Q: The target is a macro domain-containing protein from Bacteroides acidifaciens.

Target sequence: MISIKYLHGDATLPHNNSRTVSVICHCCNAFGGWGRGFVLALSRRYPKVKVDYQLFCSPYQRSNKLRNDLMGKVCISKIRPDLYVANIIGQYFYSRNQYEFRNTAGVLPEFLPSKKSGFVNYESIRRGFQDIFKKLASENIEFEIHMPKIGCGLAGGNWEVMESIIVEEFCRKDVKVYVYDL

Starting minibinder: GELTPEERDRQIRITIALQQDTEFAIVAEIKRYYALEDRGELTGEIAARSMGRYYALNAIEEALFARLDELEA

A: All structures and binding outcomes here are computed predictions, not assay measurements.

Q: What is the verdict on D69E, in the binder's second helix?

A: Favourable; predicted binding goes up. Glu69 keeps the salt bridge to target Arg36 but no longer packs against it, while binder Leu68 gains contact with target Asn97. The longer side chain may let the helix settle more comfortably. This mutant becomes the parent sequence, meaning the best design so far.

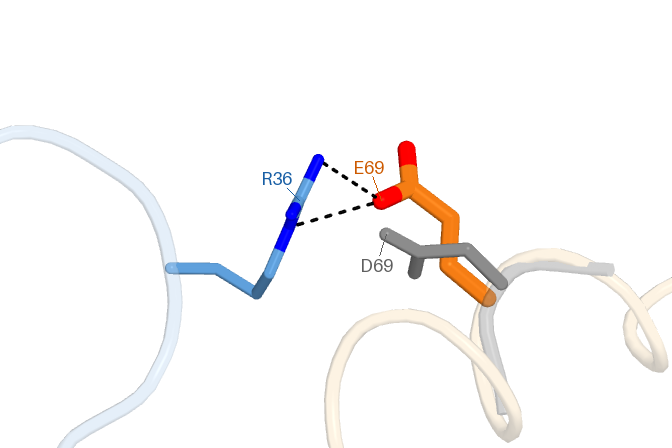
D69E beside target Arg36, with the old side chain gray, the new one orange and target residues blue. These views use one predicted model apiece and draw its polar contacts as dashes; the text follows the consensus of the predictions, so the two can differ.

Q: Is the Q20F mutant, in the first helix, a stronger or weaker binder than the parent sequence?

A: Neither; it is predicted to bind equivalently. Gln20's hydrogen bond to target Arg102 disappears and the phenylalanine only grazes target Gln61, so that bond seems dispensable. Gln20 stays.

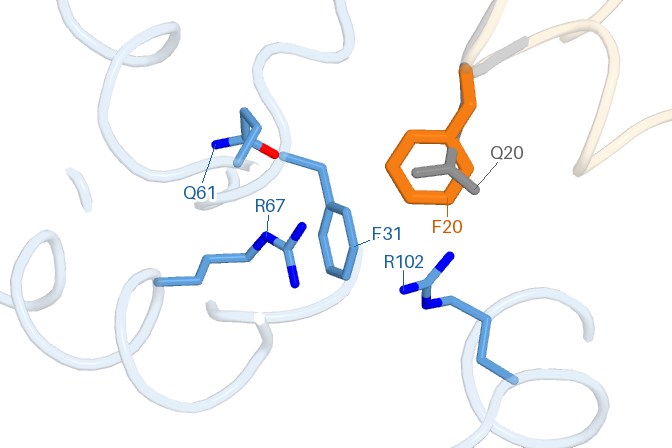
Q20F with target Gln61 and Arg102.

Q: Does binding get worse or better with E62Q and F65M together?

A: Worse, the predictions say. Gln62 still touches target Leu40 but loses the salt bridge to Arg44. Met65 lies along the target's Gly33–Gly35 loop and Tyr94, without the phenylalanine's contact with Arg36. Losing either the charge or the ring could be responsible, and neither change is kept.

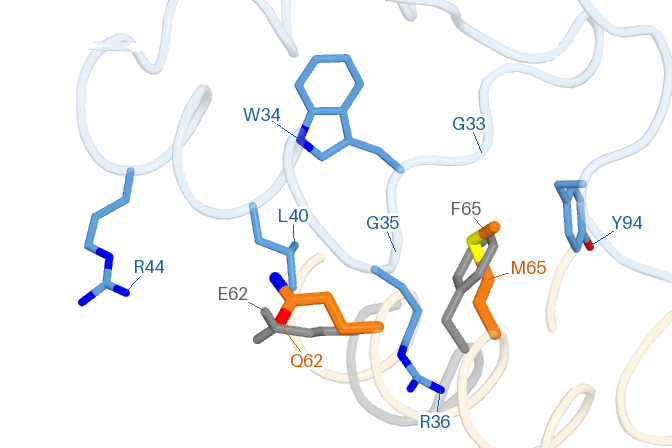
E62Q and F65M with target Trp34, Arg36, Leu40, Arg44 and Tyr94.

Q: Is E72L likely to gain or lose affinity?

A: It is predicted to lose a great deal. Leucine still rests against target Asn97 but cannot make Glu72's hydrogen bond to target Ser95, and several contacts elsewhere go too. This polar loop probably needs a hydrogen-bonding partner, so Glu72 stays.

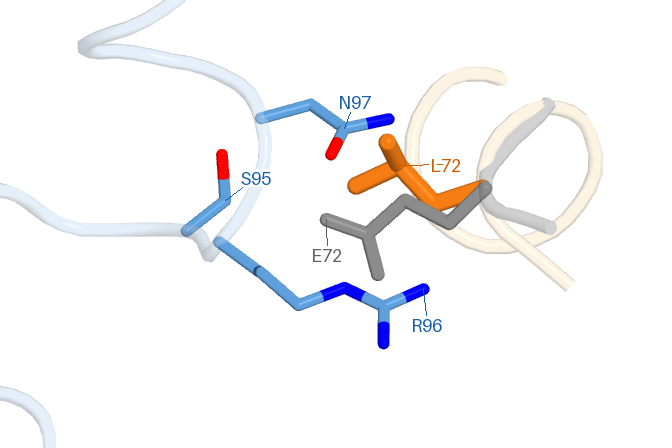
E72L with target Ser95, Arg96 and Asn97.

Q: What verdict would you give F65G with A66Q?

A: Unfavourable; modelled binding goes down. Glycine gives up Phe65's packing on target Gly33, Gly35, Arg36 and Tyr94, while Gln66, like the alanine, only brushes Arg36. Losing the ring is the likelier cause, though the changes are not separated. Both are dropped.

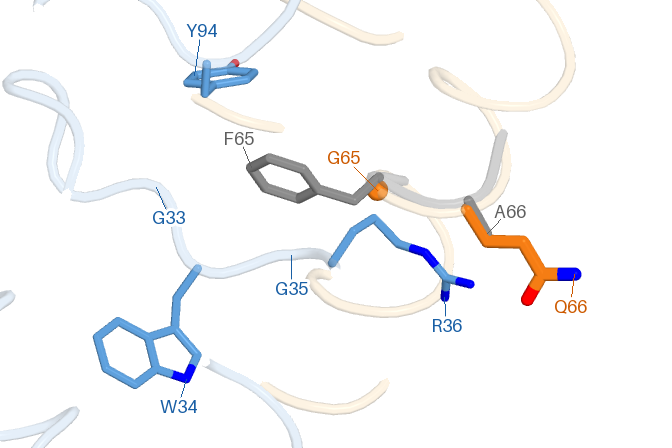
F65G and A66Q with target Gly33 to Arg36 and Tyr94.

Q: Does R13L make a stronger binder or a weaker one?

A: Neither, by prediction. Leucine packs against target Phe101 as arginine does, suggesting that this contact uses the side chain's carbon atoms rather than its charge. The parent sequence keeps Arg13.

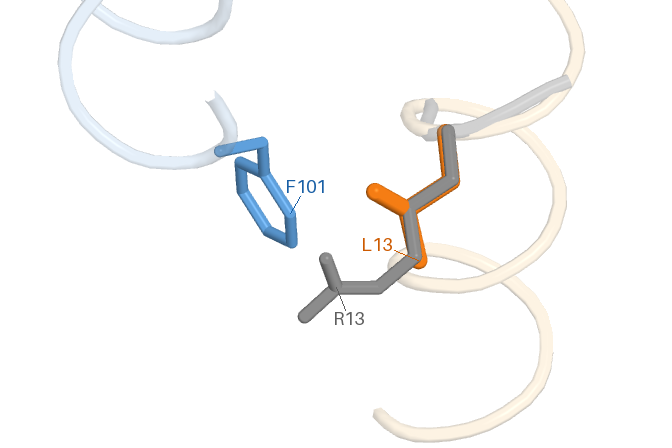
R13L beside target Phe101.

Q: Is binding worse or better with E23D?

A: Much worse, as modelled. Glu23 only skims the target's Phe31–Trp34 loop and Gln54, and the shorter aspartate no longer reaches Trp34. Binder Glu61 loses its hydrogen bond to target Gln54, and binder Leu68 leaves target Asn97. These shifts hardly explain so large a drop. The change is discarded.

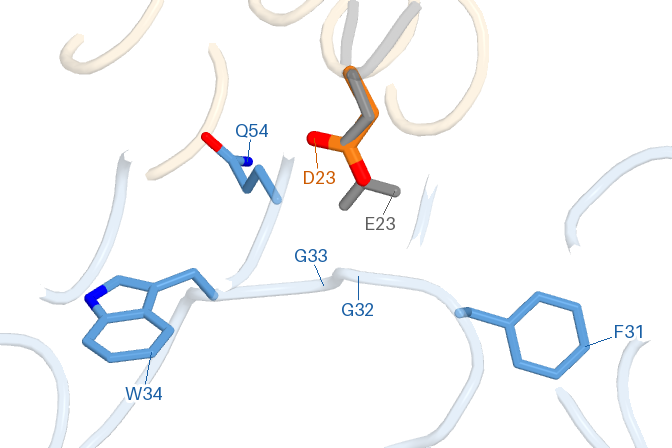
E23D with target Phe31 to Trp34 and Gln54.

Q: Would Q19I with E23Y gain or lose affinity?

A: A gain is expected. Where glutamate makes only glancing contact, Tyr23 packs against target Gly32, Gln54, Ser58 and Gln61, and hydrogen-bonds to the backbone of Gln54 and Ser58. Ile19 gives up a hydrogen bond to target Tyr94 but still packs there, joined by binder Leu68. The tyrosine plausibly fills underused space, although neither change is tested alone. Both enter the parent sequence.

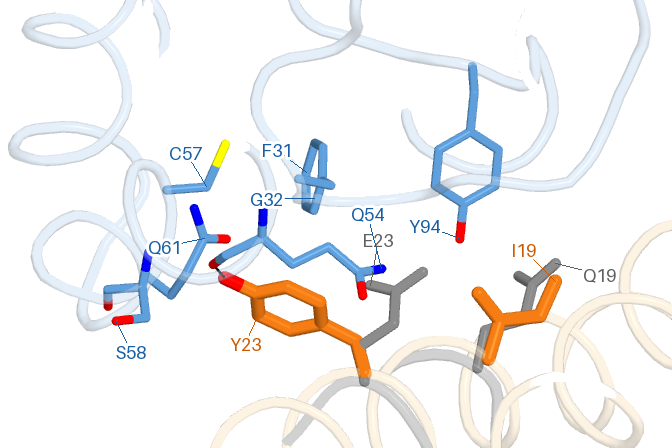
Q19I and E23Y with target Gly32, Gln54, Ser58, Gln61 and Tyr94.

Q: What is the verdict on I26E plus E62D?

A: Neutral; predicted binding is flat. Unlike the barely engaged isoleucine, Glu26 forms a salt bridge with target Lys50 and a hydrogen bond to Gln54. However, binder Asn58 and Glu61 lose their respective hydrogen bonds to those residues, and Asp62 largely withdraws from target Leu40. Gains and losses may cancel, and neither change is kept.

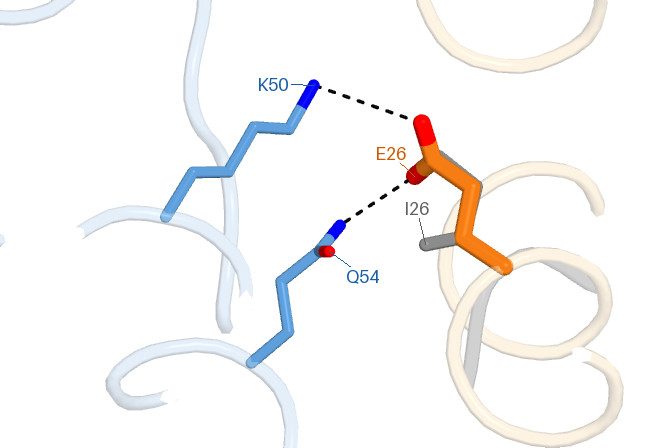
I26E with target Lys50 and Gln54.

Q: Is the mutant with D9Y and E61D stronger or weaker?

A: Weaker, in the predictions. Tyr9 packs on target Phe101, as aspartate does. Asp61 holds the salt bridge to target Lys50 but loses Glu61's packing on Trp34 and hydrogen bond to Gln54. Shorter reach may be the problem, though Tyr9 could contribute. The parent sequence stands.

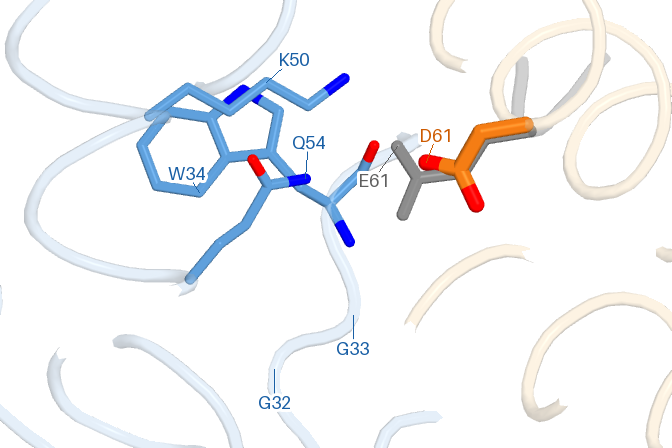
E61D with target Trp34, Lys50 and Gln54.

Q: Do E61Q and L68F make binding worse or better?

A: Far worse, computationally, and no reliable bound arrangement emerges. The changes remove the charge that pairs with target Lys50 and enlarge the side chain against target Tyr94. Either might disrupt the fit, and both are rejected.

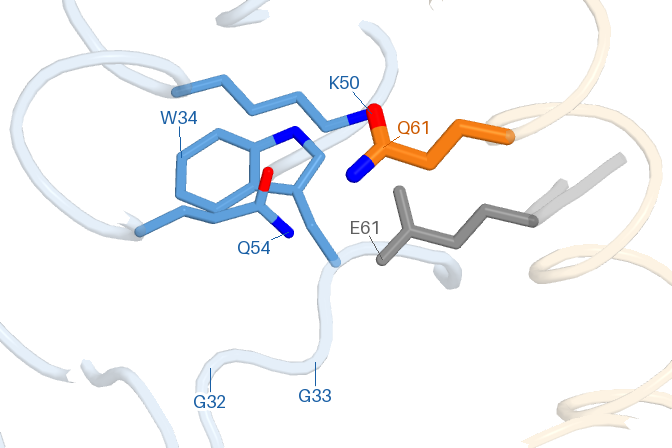
E61Q laid onto the parent sequence's pose, with target Trp34, Lys50 and Gln54.

Q: Should I12T gain or lose affinity?

A: It is expected to lose heavily, and its placement on the target becomes uncertain. Ile12 packs against target Asn97; the smaller, more polar threonine may weaken that contact or the binder's own helix. Ile12 stays.

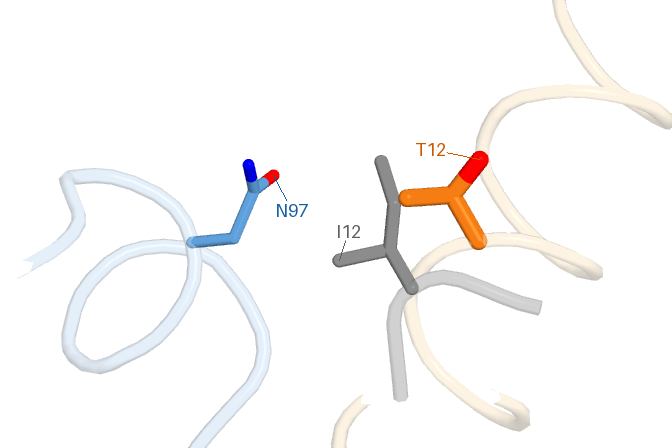
I12T laid onto the parent sequence's pose, beside target Asn97.

Q: How would you judge E72N?

A: Neutral; computed binding holds level. Glu72 now hydrogen-bonds to target Ser95 and Asn97, and asparagine retains the bond to Asn97. Given the leucine result, hydrogen bonding seems to matter here more than charge. The parent sequence keeps Glu72.

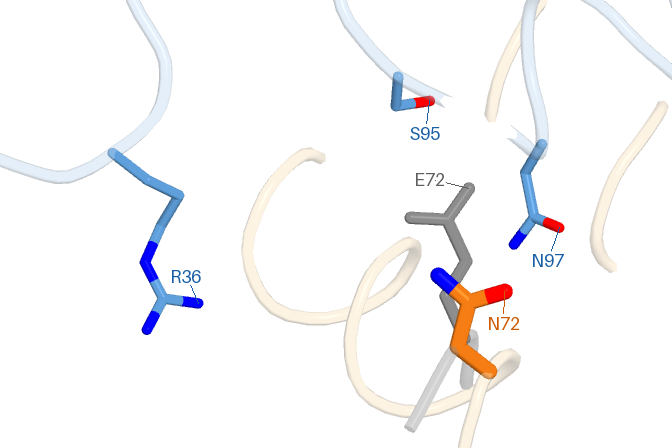
E72N with target Ser95 and Asn97.

Q: Is F65Y a stronger binder or a weaker one?

A: Neither; the prediction is about the same. Tyrosine still covers the target's Gly33–Gly35 loop and Tyr94, although its Arg36 contact and some packing elsewhere lapse. A flat ring seems to suit this glycine-rich surface, with no evident benefit from the hydroxyl. Phe65 stays.

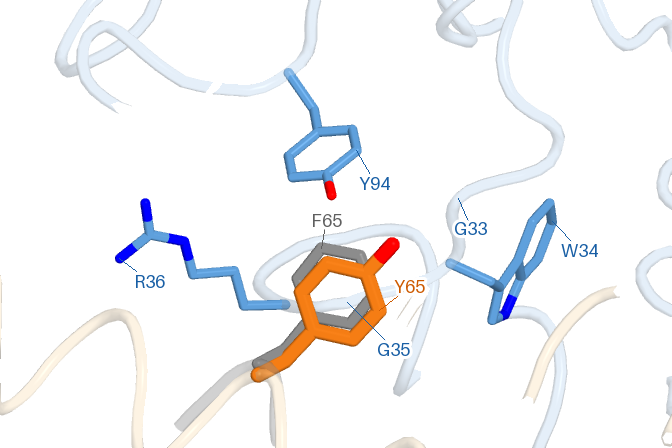
F65Y with target Gly33 to Arg36 and Tyr94.

Q: Does binding get worse or better with R13K and Y23R?

A: Much worse, by prediction. Lys13 maintains contact with target Phe101. Arg23 packs on target Phe31 and Gly32 and bonds to the Phe31 backbone, but abandons tyrosine's contacts with Gln54, Ser58 and Gln61. Since binder position 13 tolerates leucine, losing Tyr23 is the likelier cause. Neither change is kept.

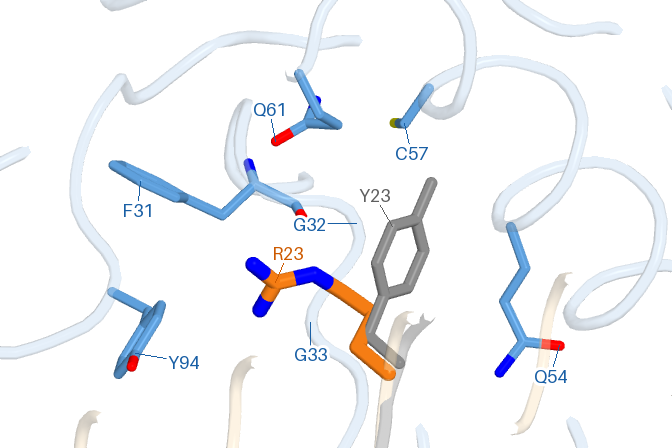
Y23R with target Phe31, Gly32, Gln54 and Gln61.

Q: Is I12M likely to gain or lose affinity?

A: A large loss is predicted, with no trustworthy pose. Methionine is hydrophobic but longer and unbranched. Together with threonine, it suggests that isoleucine's particular shape and nonpolar character both matter beside target Asn97, though one contact does not explain such sensitivity. Ile12 remains.

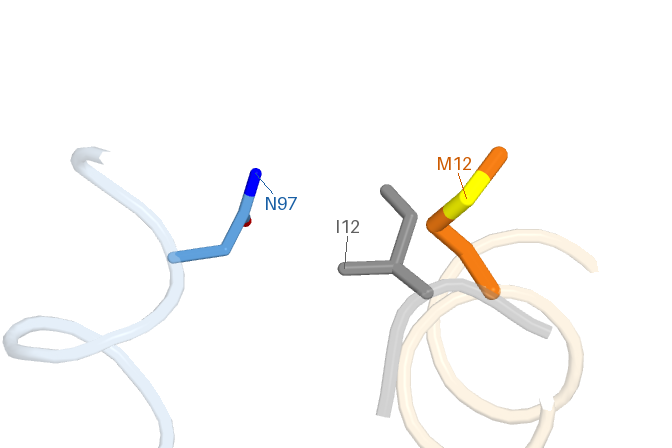
I12M laid onto the parent sequence's pose, beside target Asn97.

Q: What verdict would you give R13E with Y23K?

A: Strongly unfavourable; predicted binding falls sharply. Glu13 loses steady contact with target Phe101, and Lys23 merely grazes target Phe31, forfeiting tyrosine's packing and hydrogen bonds. Binder Ile19 and Phe24 also lose their target contacts. Either change could contribute, and both are dropped.

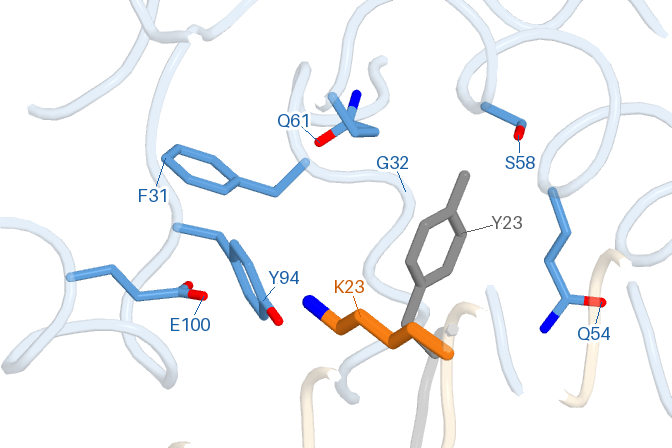
Y23K with target Phe31, Gly32, Gln54, Ser58 and Gln61.

Q: Which design is best overall?

A: The one carrying D69E, Q19I and E23Y. It is predicted to bind far better than the starting design, with a confidently modelled interface.

Its sequence: GELTPEERDRQIRITIALIQDTYFAIVAEIKRYYALEDRGELTGEIAARSMGRYYALNAIEEALFARLEELEA

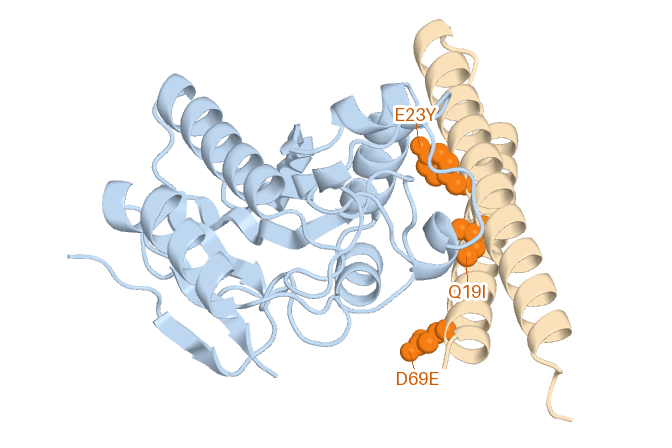
The final complex, with the target pale blue, the binder pale orange and changed side chains as orange spheres.

Q: What does this target want from a binder?

A: On the first helix, the predictions favour Ile12 against target Asn97, and Tyr23 reaching the backbone of target Gln54 and Ser58, paired with Ile19 on target Tyr94. Binder Val27, Ile30, Lys31 and Tyr34 add packing along the target helix from Val51 to Ser58, though they are never varied.

On the second helix, they favour Glu61 for its reach to target Trp34, Lys50 and Gln54, and an aromatic ring at 65 over the glycine-rich loop. They also prefer glutamate to aspartate at 69, and a hydrogen-bonding side chain at 72 near target Ser95 and Asn97.

Binder positions 13 and 20 each tolerate a hydrophobic swap without predicted gain. The predictions argue against threonine or methionine at 12, aspartate at 23 and leucine at 72. On evidence from paired changes only, they also discourage lysine or arginine at 23, shortening or neutralising Glu61, and removing the ring at 65.